Q: The target is a DUF1488 domain-containing protein from Hyphomicrobiales.

Its sequence: MMAISFPNTSRSYDPLKRCVRFWGYDSTFEISFYLAEDALQKFSPQPQMDEAVSLSVFDGNRKRIERAAHAAYERQRRSFYMLSKADF

The starting minibinder: NKNPITLHMTIRKSGGKVHSFISVETEDDKKFEKVMELFKEWLKKEGASDFPPSDYSEKQIKIFKKVFKKLKKYVKKNQ

Here is the predicted structure of the unmutated complex.
């Protein structure tokens, strides 16, 4: 049994940080994850990553992103994480 | 207070189900782990098992709120 789960597909774009936010759940605790633009660019190089493109790239790579998020949580319990290209 | 810790409880209705969860705002990983441990311990003492974010009964919500109130007092006292 995994220590953290991703039971839904919720995610949102943060235009100021240029990242995609999503959430995992450790029991009743909500854990925030942010996927940095450099990771999105690694998955699908684009000249510009607006909200629509960022969410599309996120959705197409969700399983890979969730595996990285799970690994990060297993290494160190935190209430939030910034995942970058180095995490892939 | 250099490293404040903030707790937020959310009760959300989605797809006809009630979801209840806690978010903890802190950059202090040890405080985060302690808060999680205390909440789980206190929830178990109240006779509620650890839950995934899924359908909660009114009784479970009351227990959840009661334990959350204790957790907030602990955090305030230990800031």

A: Every structure and binding outcome here is computed by a prediction model, not measured.

Q: Give a verdict on p.Phe32Leu + p.Asp50Asn: tighter, looser, or the same predicted binding?

A: Much looser. Phe32, on the binder's first helix, lies against the target's Ile31, Arg77, Arg78 and Ser79; the smaller leucine no longer reaches Ile31. In a binder loop, Asn50 loses aspartate's hydrogen bond to target Ser27. Either edit could be responsible.

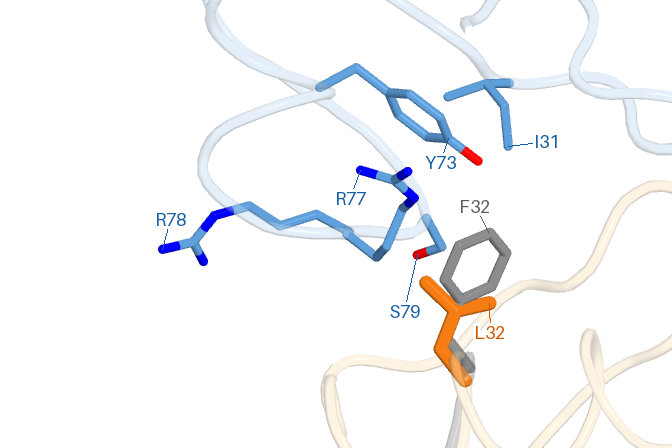
p.Phe32Leu beside target Ile31, Tyr73 and Arg77 to Ser79, with the old side chain gray, the new one orange and target residues blue. The close-ups each come from a single predicted structure, whose polar contacts are dashed; the text follows the consensus of the predictions, so the two can differ.

Q: Could p.Asp29Glu cost the binder some of its grip?

A: Yes, the predicted grip loosens sharply. This first-helix position keeps its salt bridge to target Arg78 and adds a hydrogen bond to Gln76, while binder Asp50 loses its bond to target Ser27. The longer acid may fit less well, but the contacts hardly explain so large a drop.

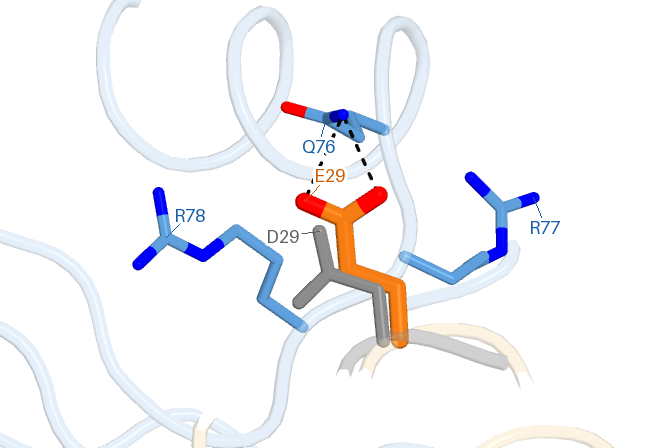
p.Asp29Glu with target Gln76, Arg77 and Arg78.

Q: Does p.Ser20Ile damage the interface?

A: No, it is predicted to benefit binding, and this variant becomes the incumbent. On the binder's second strand, Ser20 makes a backbone hydrogen bond to target Thr28. Ile20 only grazes that residue, but binder Ile22 now rests against it. Isoleucine favors strands and may steady this one, though the contacts alone give no clear reason.

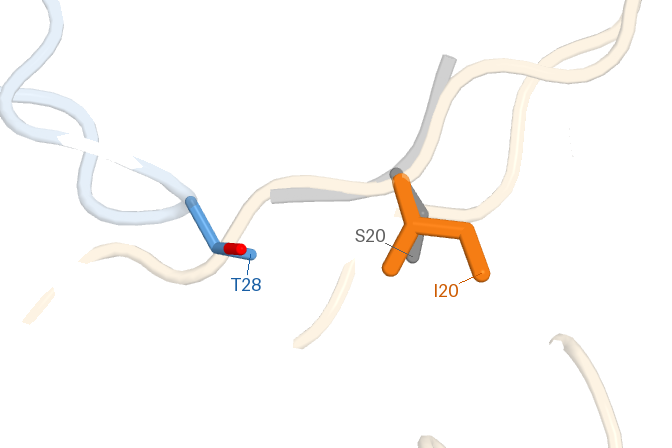
p.Ser20Ile with target Thr28.

Q: Does the p.Phe21Ile variant bind less or more avidly than the incumbent?

A: About equally avidly, by prediction, so the incumbent stays. Isoleucine keeps this strand position's contact with target Tyr25 and adds Glu30, suggesting that an aromatic ring is dispensable here.

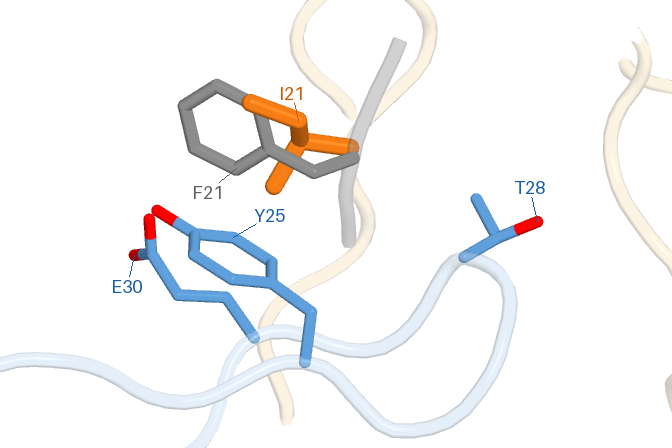
p.Phe21Ile with target Tyr25, Thr28 and Glu30.

Q: Estimate whether p.Phe32Asp improves, impairs, or maintains binding.

A: It is predicted to impair it severely, and the binder can no longer be placed reliably. Despite the target arginines nearby, a short acid seems a poor substitute for a broad ring covering Ile31 and the Arg77 to Ser79 loop.

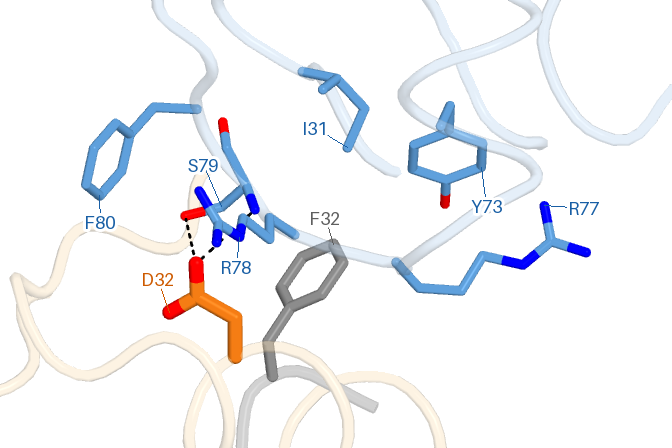
p.Phe32Asp with target Ile31, Tyr73 and Arg77 to Phe80.

Q: Evaluate the effect of p.Glu25Leu + p.Asp50Gly on affinity.

A: Predicted affinity decreases. Binder strand position 25 only brushes target Ser79 with either side chain, and Gly50 gives up aspartate's light contact with target Ser27 and Thr28. Glycine might make the loop too flexible, but neither edit is isolated.

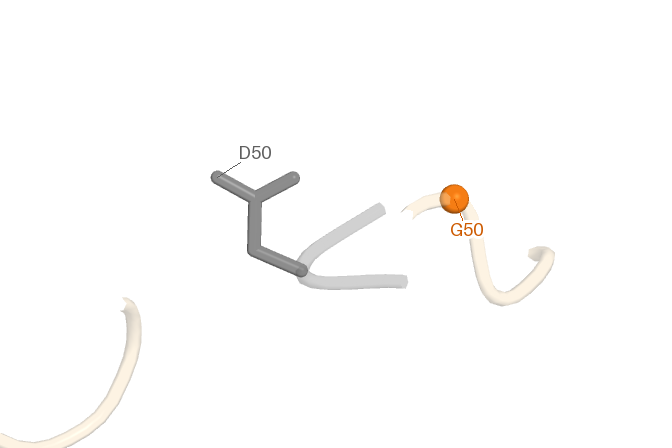
p.Asp50Gly, with the old binder laid onto the new pose and no target residue near enough to draw.

Q: What is the verdict on p.Thr26Ser + p.Phe32Asn + p.Glu33Leu + p.Phe39His?

A: Far looser predicted binding, with no dependable arrangement of the complex. In the incumbent, Thr26 hydrogen-bonds through its backbone to target Ser79, Glu33 lies against target Arg77, and Phe39 covers target Thr28 and Phe29. Another polar replacement for Phe32 is a plausible culprit, though the blame cannot be divided.

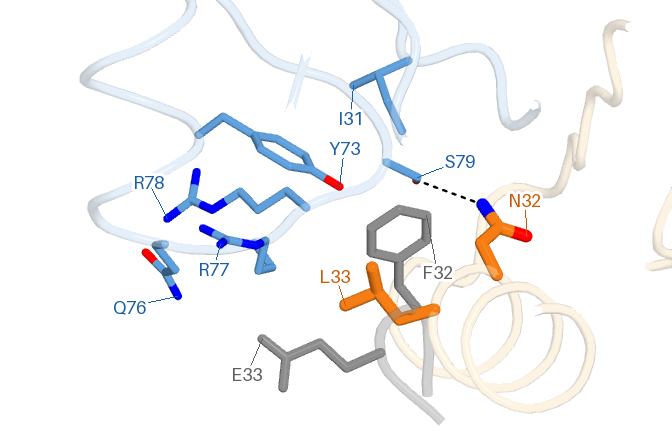
p.Phe32Asn + p.Glu33Leu with target Ile31, Tyr73 and Gln76 to Ser79.

Q: Could p.Thr26Lys weaken the binder's hold?

A: Yes, the modelled hold weakens. Both this loop residue and binder Val24 lose their backbone hydrogen bonds to target Ser79. Short, branched threonine may shape the backbone for those bonds in a way lysine does not.

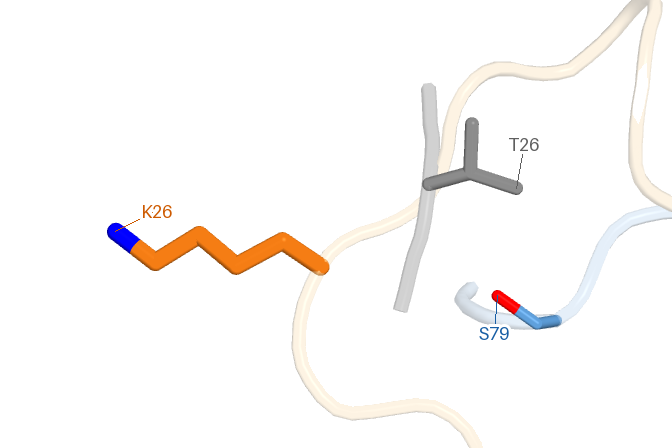
p.Thr26Lys with target Ser79.

Q: Does p.Val24Gln + p.Thr26Asn harm the interface?

A: Yes, predicted binding suffers greatly, and the binder's position becomes uncertain. Both original residues bond through their backbones to target Ser79, and Val24 also meets target Phe29. Swapping two branched side chains for polar amides may disturb both backbone shape and hydrophobic contact.

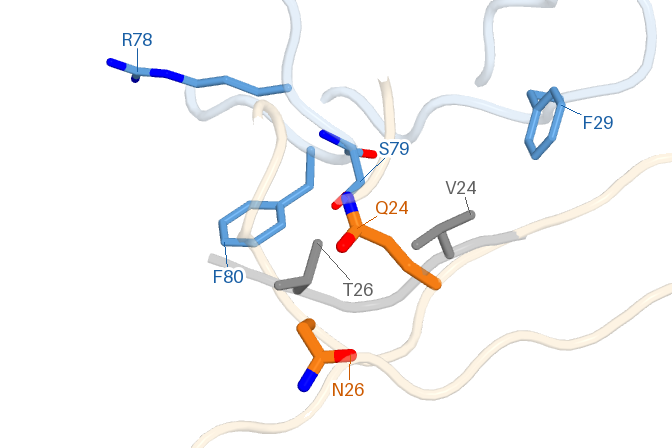
p.Val24Gln + p.Thr26Asn, laid onto the earlier design's pose, with target Phe29 and Arg78 to Phe80.

Q: Is p.Phe21Tyr + p.Phe32Leu + p.Glu33Asp + p.Asp50Leu less or more avid than the incumbent?

A: Much less avid, the model predicts. Tyr21 retains target Tyr25, Asp33 forms a salt bridge with target Arg77, and Leu50 settles against target Thr28. Leu32 again falls short of target Ile31, which makes it a suspect without proving the case.

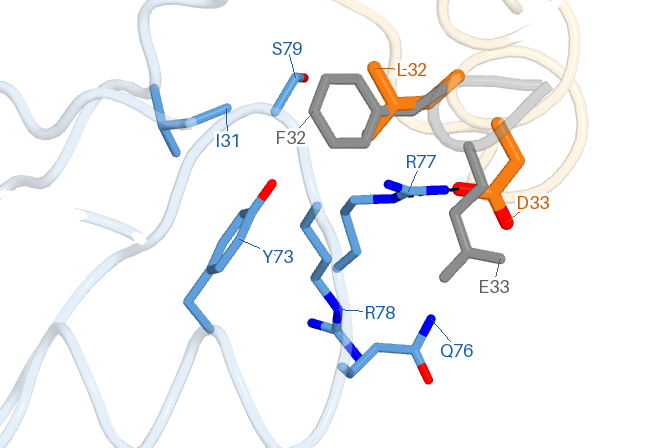
p.Phe32Leu + p.Glu33Asp with target Ile31, Tyr73 and Gln76 to Ser79.

Q: Would p.Ile22Met + p.Val24Leu + p.Glu27Lys + p.Phe39Pro improve, impair, or maintain binding?

A: It is expected to impair it badly, and no trustworthy complex emerges. Ile22 normally pairs backbone to backbone with target Thr28 and Glu30, and joins Val24 and Phe39 around target Phe29; Glu27 meets target Phe80. Proline could break the first helix, and the strand loses residues well suited to it, but their separate effects are unknown.

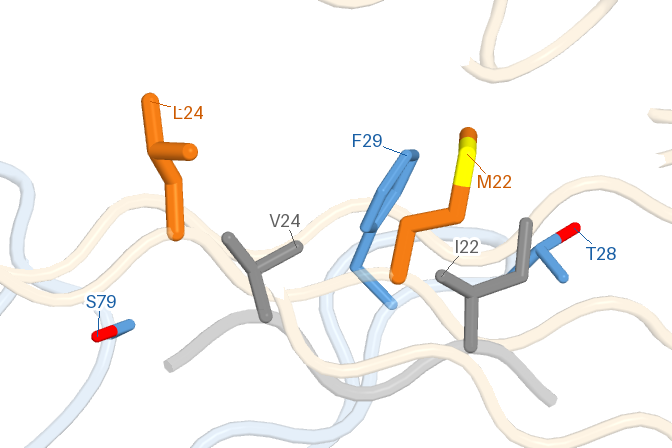
p.Ile22Met + p.Val24Leu, laid onto the earlier design's pose, with target Thr28, Phe29 and Ser79.

Q: How does p.Phe21Ile + p.Glu33Val + p.Met36Gln + p.Asp50Leu affect affinity?

A: Predicted affinity increases, and all four edits enter the incumbent. On the first helix, Gln36 keeps methionine's contact with target Phe29 while its amide adds hydrogen bonds to target Asp26, Tyr73 and Arg77. Val33 still touches Arg77, which gains a salt bridge from binder Glu37. Ile21 shifts from target Tyr25 to Glu30, and position 50 remains peripheral. Glutamine's polar network is an attractive explanation, but it is not tested alone.

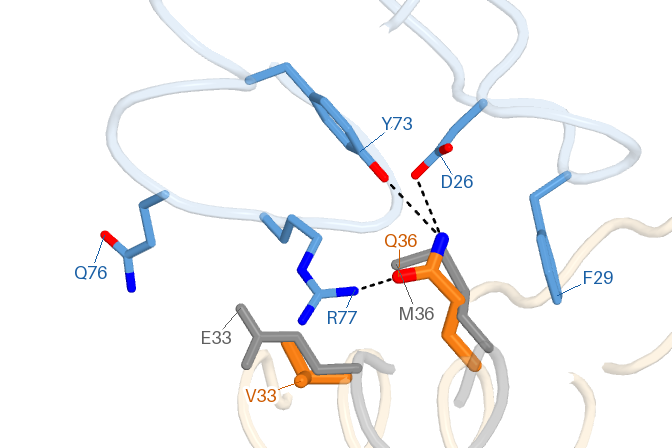
p.Met36Gln + p.Glu33Val with target Asp26, Phe29, Tyr73, Gln76 and Arg77.

Q: Is binding tighter, looser, or the same with p.Asn3Asp + p.Ser23Lys + p.Lys40Ala + p.Lys72Leu?

A: About the same in the prediction, so none is kept. Binder positions 3 and 72 make no lasting contact. On the strand, Lys23 gains a salt bridge to target Glu30 and a hydrogen bond to Ser32, but approaches the like-charged Arg21. Ala40 sheds both contact with target Phe29 and an unfavorable closeness to Arg77. Gains and losses may cancel.

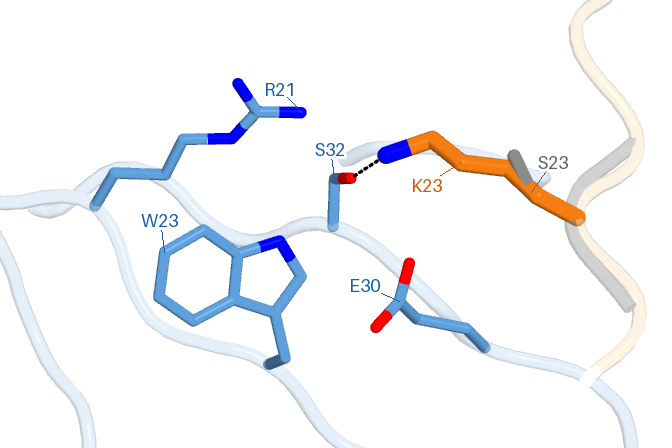
p.Ser23Lys with target Arg21, Trp23, Glu30 and Ser32.

Q: Could p.Ser23Thr + p.Glu27Asn + p.Asp29Asn + p.Pro53Gly cost some grip?

A: Yes, the computed grip loosens. Thr23 sits closer against target Glu30 and Asn27 keeps target Phe80, but neutral Asn29 forfeits the salt bridge to target Arg78 and a hydrogen bond to Gln76. Gly53 loses proline's faint contact with target Ser27 and Thr28. The missing charge or a floppier loop could contribute.

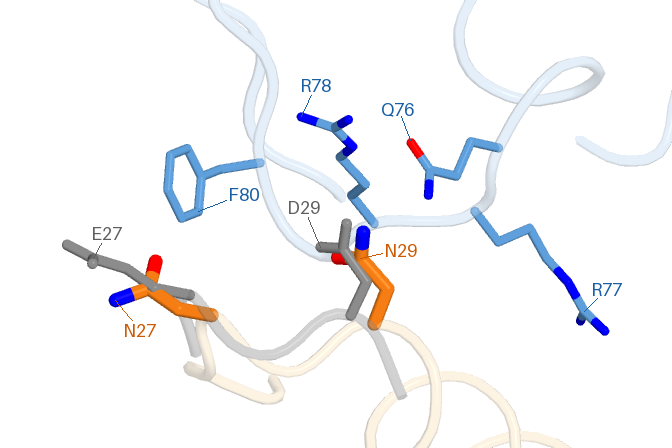
p.Asp29Asn + p.Glu27Asn with target Gln76, Arg77, Arg78 and Phe80.

Q: Is p.Val33Ala + p.Gln36His damaging to the interface?

A: Yes, predicted binding suffers heavily. Ala33 no longer reaches target Arg77. His36 keeps target Asp26 and Phe29 but loses the hydrogen bonds to Tyr73 and Arg77, and binder Glu37 loses its salt bridge. Together, the edits appear to undo much of the hold on Arg77.

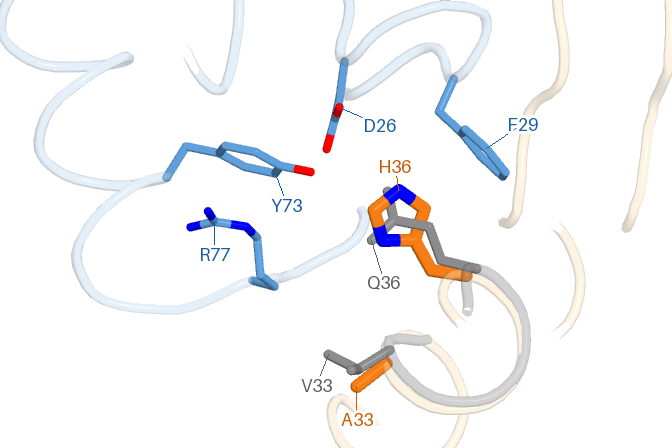
p.Gln36His + p.Val33Ala with target Asp26, Phe29, Tyr73 and Arg77.

Q: Does p.Phe51Lys + p.Phe64Tyr bind less or more avidly than the incumbent?

A: More avidly, by prediction, and it becomes the incumbent. Where Phe51 only skims target Ser27, Lys51 makes a backbone-to-backbone hydrogen bond with target Thr28. Tyr64, on the second helix, preserves contact with Thr28. Binder Ile20 and Ile22 also engage Thr28, and Leu50 reaches target Phe29. The pair may seat the binder loop better, since the new bond does not use lysine's charge.

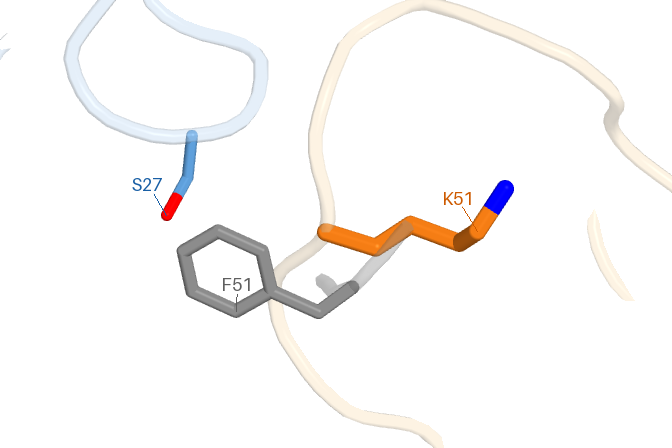
p.Phe51Lys with target Ser27.

Q: Which design is best overall?

A: That last variant, with a confidently modelled interface and far better predicted binding than the start. It carries p.Ser20Ile + p.Phe21Ile + p.Glu33Val + p.Met36Gln + p.Asp50Leu + p.Phe51Lys + p.Phe64Tyr.

Its sequence: NKNPITLHMTIRKSGGKVHIIISVETEDDKKFVKVQELFKEWLKKEGASLKPPSDYSEKQIKIYKKVFKKLKKYVKKNQ

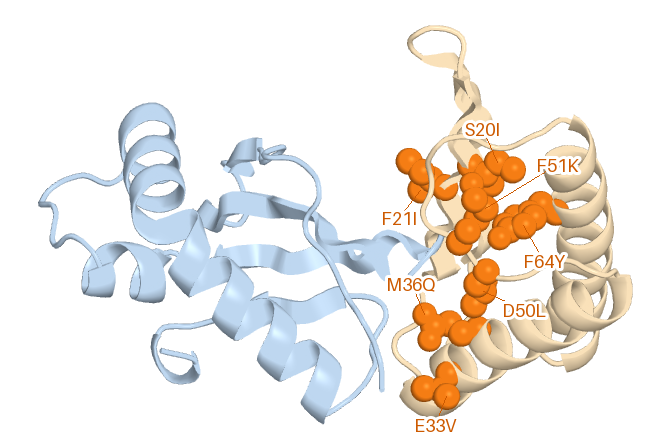
The final complex, with the target pale blue, the binder pale orange and side chains that differ from the start as orange spheres.

Q: What does this target want from a binder?

A: Around the target's Thr28 to Glu30, the predictions favor a paired strand with branched hydrophobic residues at binder positions 20, 22 and 24, while 21 accepts phenylalanine or isoleucine. Binder Phe39 and Leu50 help surround target Phe29, and Lys51 with Tyr64 engages Thr28.

At the target's Gln76 to Ser79 loop, they favor binder Thr26 for backbone bonding, the short acid Asp29 facing Arg78, and the large ring of Phe32 reaching across to Ile31. Val33, Gln36 and Glu37 together offer Arg77 nonpolar contact, hydrogen bonding and opposite charge.

They argue against smaller or polar residues at binder position 32, replacing Thr26, and lengthening Asp29. On the weaker evidence of combined edits, they also disfavor neutralizing Asp29, pairing Ala33 with His36, and putting proline at 39 or glycine at 50 or 53.